Researcher: The target is a cupin domain-containing protein from Hyphomicrobiales: MSLVDIDQATAWDPRLDAIAAAPGNHHVLYEDDVIRVLSVTVAPGESEPVHHHRWPSVFVIDRLAKLRDFDGEGNEIALPFPATFDMPLILKLPPQPAHAVRNEDVVAVHGTRIEFKQGFPK

The starting binder is a nanobody, with both chains numbered sequentially: QVQLVESGGGLVQAGGSLRLSCAASGSTFSNYIMGWYRQAPGKQRDFLAVINTEGQTGYADSVKGRFTISRDNAKNTAYLQMNSLKVEDTAVYYCAADDPNRPTTDYWGQGTQVTVSS

Predicted starting complex, target first:
Amino acid sequence: MSLVDIDQATAWDPRLDAIAAAPGNHHVLYEDDVIRVLSVTVAPGESEPVHHHRWPSVFVIDRLAKLRDFDGEGNEIALPFPATFDMPLILKLPPQPAHAVRNEDVVAVHGTRIEFKQGFPK
Amino acid sequence: QVQLVESGGGLVQAGGSLRLSCAASGSTFSNYIMGWYRQAPGKQRDFLAVINTEGQTGYADSVKGRFTISRDNAKNTAYLQMNSLKVEDTAVYYCAADDPNRPTTDYWGQGTQVTVSS
Repeated sequence: MSLVDIDQATAWDPRLDAIAAAPGNHHVLYEDDVIRVLSVTVAPGESEPVHHHRWPSVFVIDRLAKLRDFDGEGNEIALPFPATFDMPLILKLPPQPAHAVRNEDVVAVHGTRIEFKQGFPK
Repeated sequence: QVQLVESGGGLVQAGGSLRLSCAASGSTFSNYIMGWYRQAPGKQRDFLAVINTEGQTGYADSVKGRFTISRDNAKNTAYLQMNSLKVEDTAVYYCAADDPNRPTTDYWGQGTQVTVSS
């Protein structure tokens, strides 16, 4: 197996990219060679399709709901939230492997996710 | 602290209906967000429905249109009306209370069995 094959074996399946696998939850607001900016929403009671985010990101959540998170196999995993926070909730996230969020609330969650295609600036 | 007791479970034929009740005691019921969940053997707890203190509701896609959550604050009780039941609805059904001032603290009932026969 070549180094390229190893990278592709651990690479992010493009069919599971957020905008491919969960297009109802992720809408592109802006995109260039450096960043992709997504509007993210999960409606009351909705479970997202399984998807991943291959790039690190800053995620600004301006409307929060009671959420649960699940890995690609359906096992519950911890939300990447700090123990306490003010609104808007700002998350600096590594690439996220396959997961799906379920909204167990009466209001939609909404946030803006800024993905950095070349990694976070140094 | 609130204590929750579910009732109304049982055996029902597919296509039938059941109404589950969740009686609350030990605290002010009207201050809690109420939810219904279920768990089939070997599976994780599955979200069904939620109702907040203002009466707004949310439903899982799998039950939307078939299940209705409601509350009666005068009786300290939440309800789940389940219509058009399917064999895959067979599970233990739990109610939950969530204090909006302490969102990481959930209170759970003991559960009530619902069995849907074909």

Modeller: Every structure and binding outcome here is a computed prediction, not a measurement.

Researcher: Is this binder improved by D98G+D106F?

Modeller: It appears not; predicted binding worsens. Both CDR3 aspartates originally form salt bridges with target K66. Glycine and phenylalanine offer that lysine no negative charge, a plausible cost, but the design has no reliable pose to inspect. The starting sequence remains the baseline.

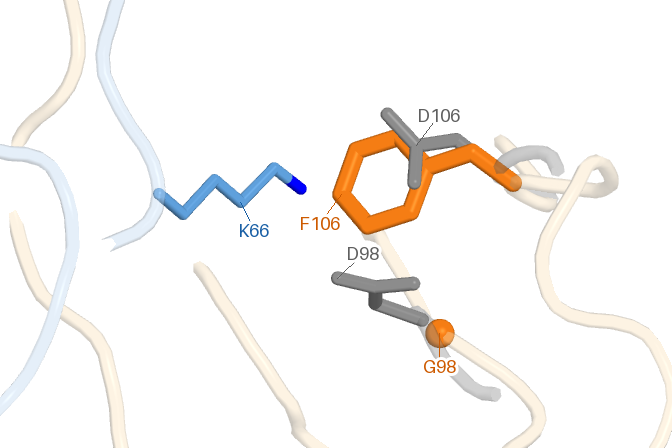
D98G+D106F overlaid on the earlier pose near target K66, with old side chains gray, new ones orange and target residues blue. In every panel, a dashed line is a polar contact in that particular model; a bond that most other predictions lack is treated as absent in the text.

Researcher: Does G58N+D98S+D99E leave affinity intact?

Modeller: Predicted affinity actually increases, making this the baseline. In CDR2, N58 rests against target P44 and hydrogen-bonds to the target D105 backbone, both of which glycine only grazed. Binder S98 trades the salt bridge for packing against target K66, while the previously unengaged position 99 bonds to that lysine through its backbone.

The pose also shifts. Binder P103 meets target L64 and L67, and the binder R45 backbone bonds to target R68. Binder D46 and F47 release target R102, and binder D106 loses its salt bridge. No single mutation can take the credit.

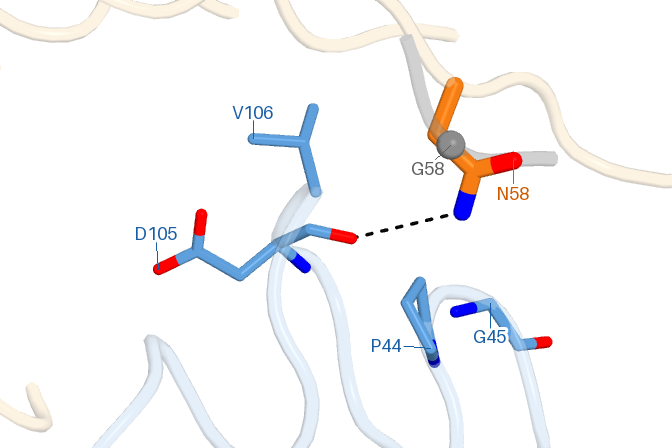
G58N beside target P44, G45, D105 and V106.

Researcher: Does R102G hurt binding?

Modeller: Yes, it hurts predicted binding. Binder R102, in CDR3, hydrogen-bonds to target K66 through its backbone. Glycine could do that too, so its flexibility may be unsettling the loop, though no dependable pose confirms this.

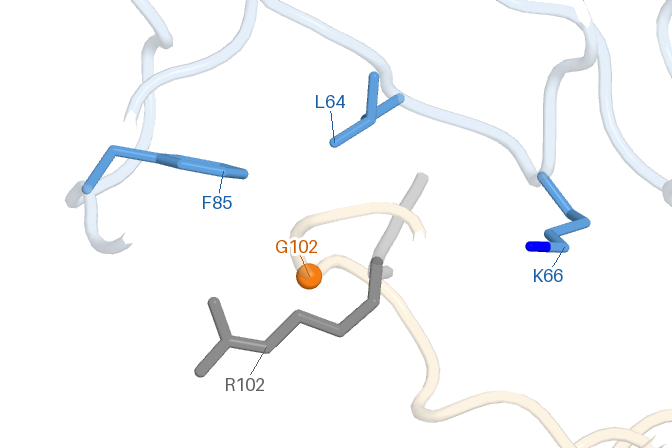
R102G with target L64, K66 and F85.

Researcher: Is the binder improved by P103V?

Modeller: It appears not; modelled binding is far worse, and the pose is uncertain. This CDR3 proline nestles against target L64, F81 and F85 and shares a backbone hydrogen bond with target L67. Valine is also hydrophobic, so the ring's shape and rigidity probably matter.

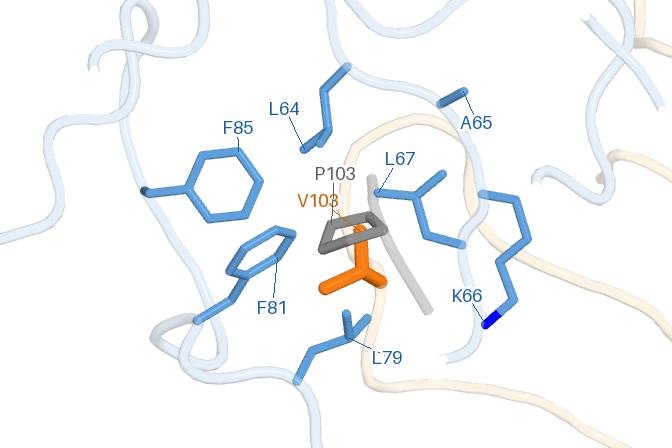
P103V among target L64, L67, F81 and F85.

Researcher: Does affinity survive N52K+T57S+N58K?

Modeller: No, predicted affinity drops sharply. In the baseline's CDR2, N52 lies against target V106, T57 skims it, and N58 engages target P44 and D105. Two long, charged lysines may fit poorly here, but without a trustworthy pose the cause stays open.

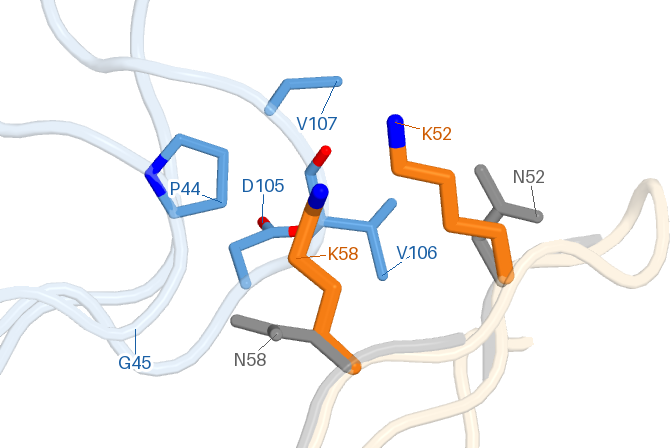
N52K+N58K overlaid on the earlier pose near target P44, D105 and V106.

Researcher: Does I33T+Q56L hurt binding?

Modeller: No, it helps greatly in the predictions, and both mutations join the baseline. In CDR1, threonine gives up isoleucine's faint contact with target D105. In CDR2, leucine sits against target V106, as glutamine did. A nonpolar partner may suit that valine, or a smaller residue 33 may ease the fit; their contributions are not separated.

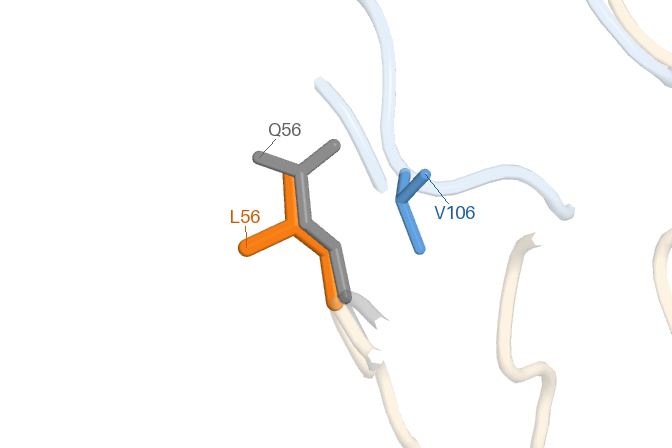
Q56L beside target V106.

Researcher: Is the binder improved by T105Y?

Modeller: It appears so; predicted binding strengthens, and Y105 enters the baseline. Threonine at this CDR3 position hardly reaches target K66, whereas tyrosine packs against it, and the binder E99 backbone regains its bond to that lysine. The broad ring plausibly supports the lysine's long hydrocarbon stem.

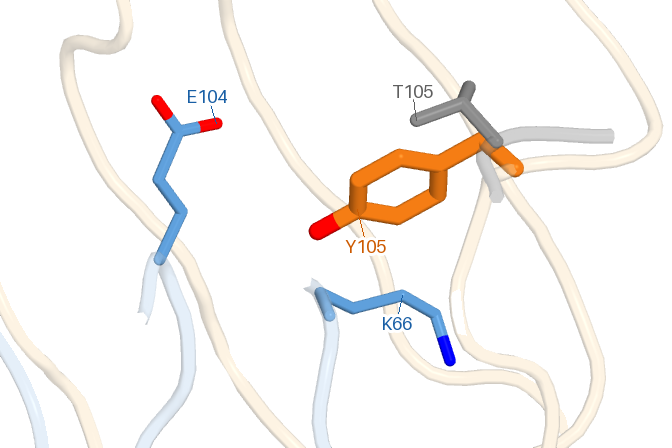
T105Y with target K66 and E104.

Researcher: Does Y105V leave affinity intact?

Modeller: No, computed affinity drops. The shorter valine only brushes target K66, and binder S98 goes from hydrogen-bonding with that lysine to simply resting against it. Hydrophobic character alone seems unable to replace the ring's reach.

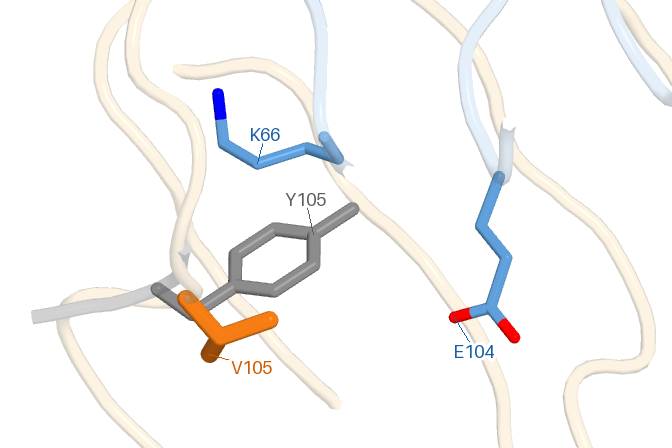
Y105V with target K66 and E104.

Researcher: Does N101F hurt binding?

Modeller: No, predicted binding is essentially unchanged, so the baseline keeps N101. This CDR3 asparagine grazes target L64, while phenylalanine settles against target V107. The added hydrophobic contact brings no evident benefit.

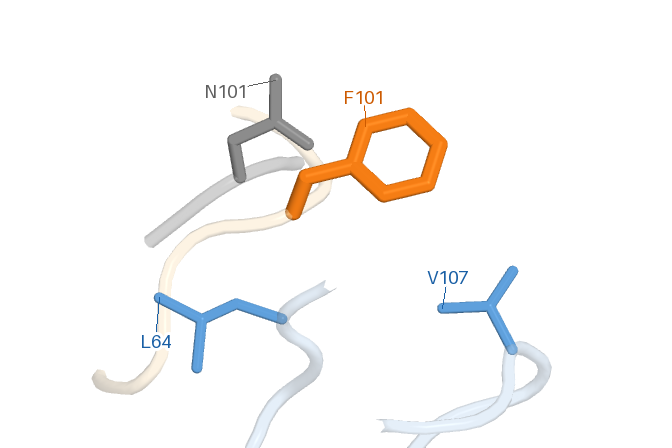
N101F near target L64 and V107.

Researcher: Does Y105Q improve the binder?

Modeller: It appears not; predicted binding becomes much worse. Glutamine retains only a glancing contact with target K66. It is fairly long, but flexible and polar, and presumably cannot supply the flat surface that tyrosine offers.

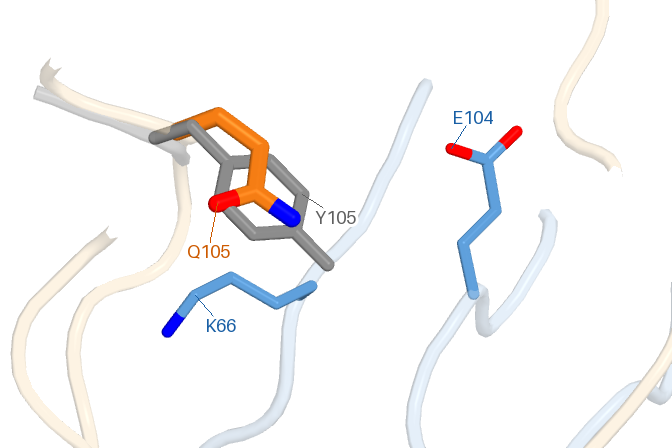
Y105Q with target K66 and E104.

Researcher: Does L56D leave affinity intact?

Modeller: Yes, modelled affinity is intact, though the baseline retains leucine. Aspartate still lies against target V106 despite its charge. That argues against leucine's hydrophobicity being the explanation for the earlier gain from I33T+Q56L.

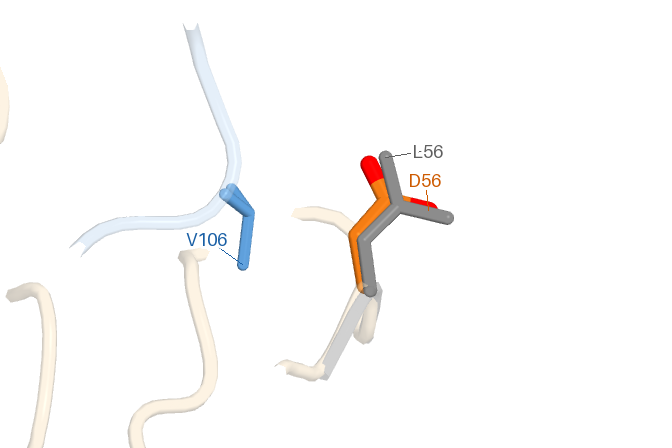
L56D beside target V106.

Researcher: Does N52W+N101R hurt binding?

Modeller: Yes, binding is predicted to weaken. Tryptophan keeps position 52's contact with target V106, adds target V107 and hydrogen-bonds to target D105. Arginine extends position 101's light contact with target L64 to neighbours including target R63 and K66. The richer contacts don't explain the loss; charge repulsion or tryptophan's bulk might.

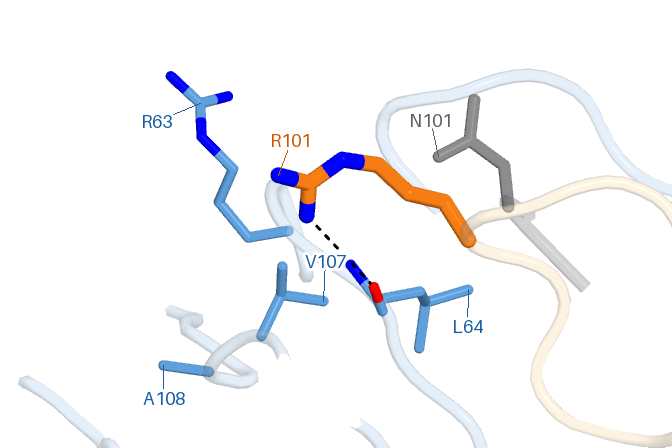
N101R near target R63, L64, V107 and A108.

Researcher: Is the binder improved by V50L+N58D+R102K?

Modeller: It appears not; computed binding worsens greatly. Binder L50, in CDR2, still meets target D105, and binder K102 keeps the backbone bond to target K66. But binder D58 loses asparagine's bond to the target D105 backbone, and binder N52 leaves target V106. Placing one carboxylate near another is a plausible cause, though not an isolated one.

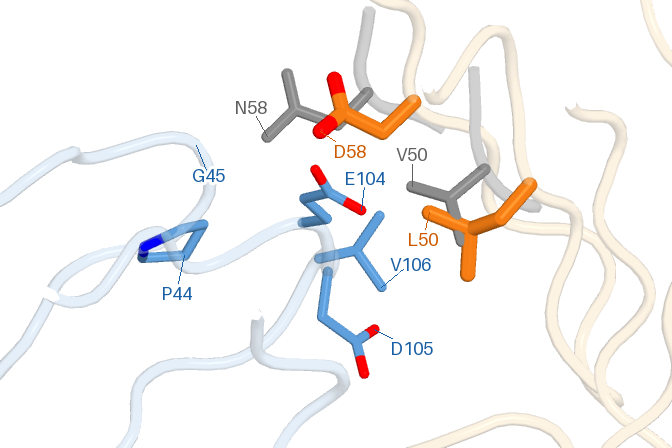
V50L+N58D near target G45, E104, D105 and V106.

Researcher: Does V50I+L56F+P103K preserve affinity?

Modeller: No, predicted affinity falls steeply, and no credible pose emerges. In the baseline, V50 and L56 contact target D105 and V106 respectively, while P103 occupies the target's hydrophobic patch. A charged lysine there is a likely culprit, given P103V, but the other mutations may contribute.

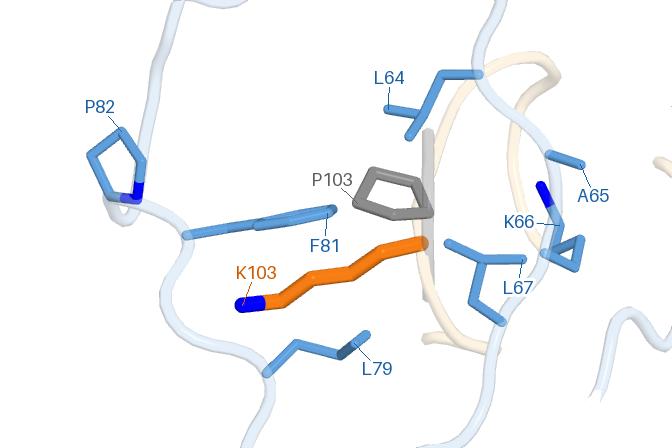
P103K among target L64, L67, L79 and F81.

Researcher: Does T57M hurt binding?

Modeller: No, expected binding stays about the same. Threonine and methionine both just skim target V106, suggesting that this CDR2 side chain lies at the interface's margin. The baseline keeps threonine.

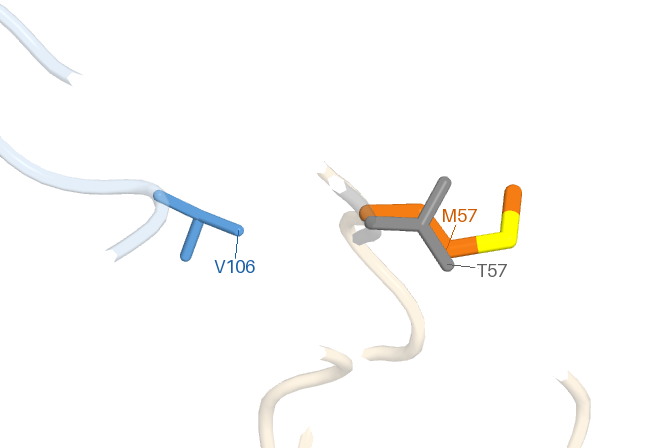
T57M beside target V106.

Researcher: Is the binder improved by R102M+Y105L?

Modeller: It appears not; predicted binding is far weaker. Methionine preserves the backbone bond to target K66, and leucine still packs against that lysine, so the contacts don't explain it. Losing the ring would fit the other replacements of binder Y105, but losing arginine could matter too.

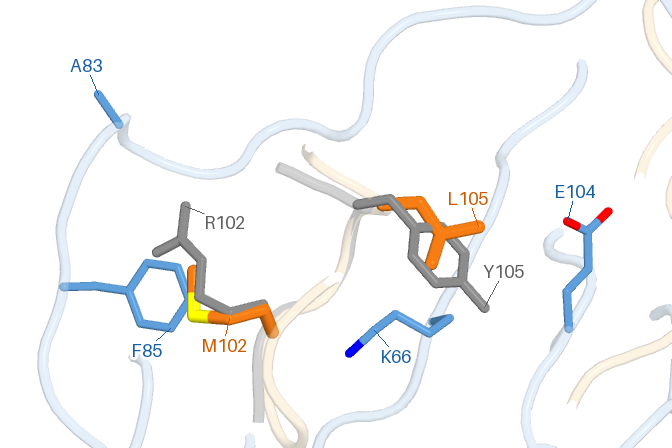
R102M+Y105L with target K66, A83, F85 and E104.

Researcher: Does L56H leave affinity intact?

Modeller: Yes, predicted affinity holds, and the baseline is unchanged. Histidine leans on target V106 just as leucine and aspartate do, so this contact seems to accept very different chemistries.

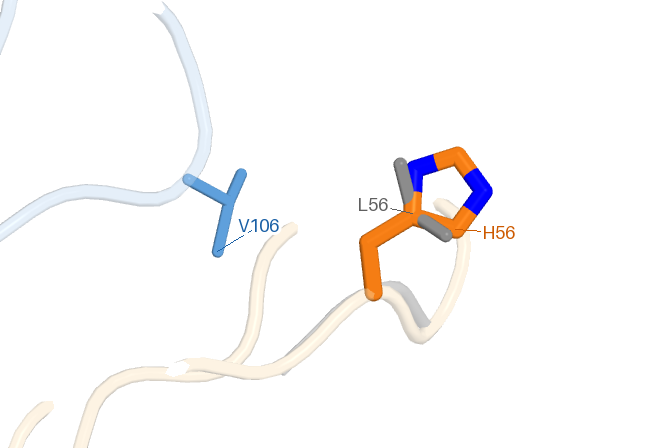
L56H beside target V106.

Researcher: Does T104P hurt binding?

Modeller: No, modelled binding is essentially unchanged. This CDR3 threonine lightly touches target K66, L67 and L79; proline grazes only the lysine. Binder P103 loses its bond to target L67 and its contact with target F85, but gains target L79, while binder R102 picks up target F85. These exchanges may cancel out, and the mutation is not kept.

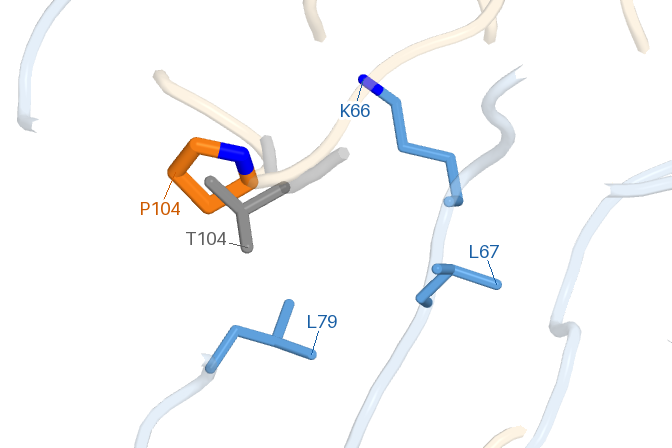
T104P near target K66, L67 and L79.

Researcher: Is the binder improved by P103L?

Modeller: It appears not; predicted binding worsens. Leucine keeps proline's hydrophobic contacts and backbone bond, and adds packing against target L67. Nearby, binder S98 gains packing against target K66, but binder E99 loses its backbone bond to it. Proline may therefore shape the loop as well as fill the patch.

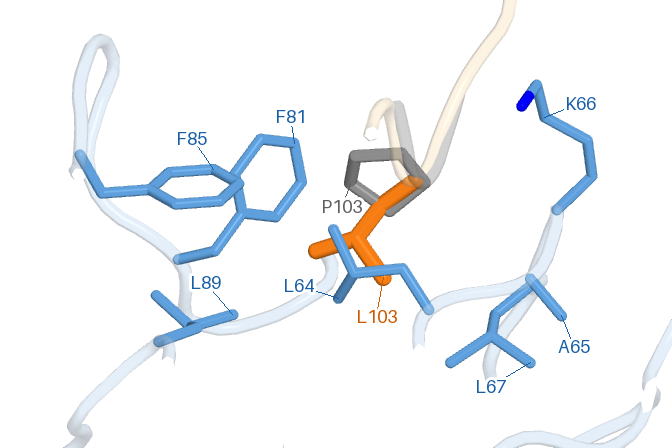
P103L among target L64, K66, L67, F81 and F85.

Researcher: Which design is best overall?

Modeller: The one carrying I33T+Q56L+G58N+D98S+D99E+T105Y, which has a confidently modelled interface and is predicted to bind far better than the start: QVQLVESGGGLVQAGGSLRLSCAASGSTFSNYTMGWYRQAPGKQRDFLAVINTEGLTNYADSVKGRFTISRDNAKNTAYLQMNSLKVEDTAVYYCAASEPNRPTYDYWGQGTQVTVSS

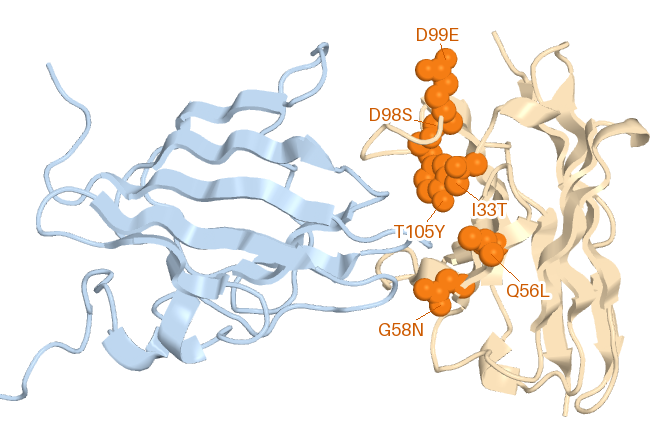
The final complex, with the target pale blue, the binder pale orange and side chains that differ from the start as orange spheres.

Researcher: What does this target want from a binder?

Modeller: The predictions favor a CDR3 that surrounds target K66, with hydrogen bonds from binder S98 and the backbones of binder E99, P100 and R102, plus tyrosine packing from position 105. With that arrangement, the original salt bridges appear dispensable. They also favor proline at binder 103, against target L64, F81 and F85 and bonded to the target L67 backbone.

In CDR2, they favor modest, uncharged side chains at 50, 52 and 58 along target D105 and V106, with binder N58 bonding to the target backbone. The framework adds Y37 and F47 against target E104, Q44 bonding to the backbone of target G74 and E76, and a backbone bond from R45 to target R68, although no mutation tests these.

Binder positions 56, 57, 101 and 104 tolerate the single mutations tried, without gain. The predictions argue against replacing binder P103 or Y105, and every design lacking binder R102 fares worse. They also disfavor charge or bulk at binder 52 and 58, though that evidence comes only from combined mutations.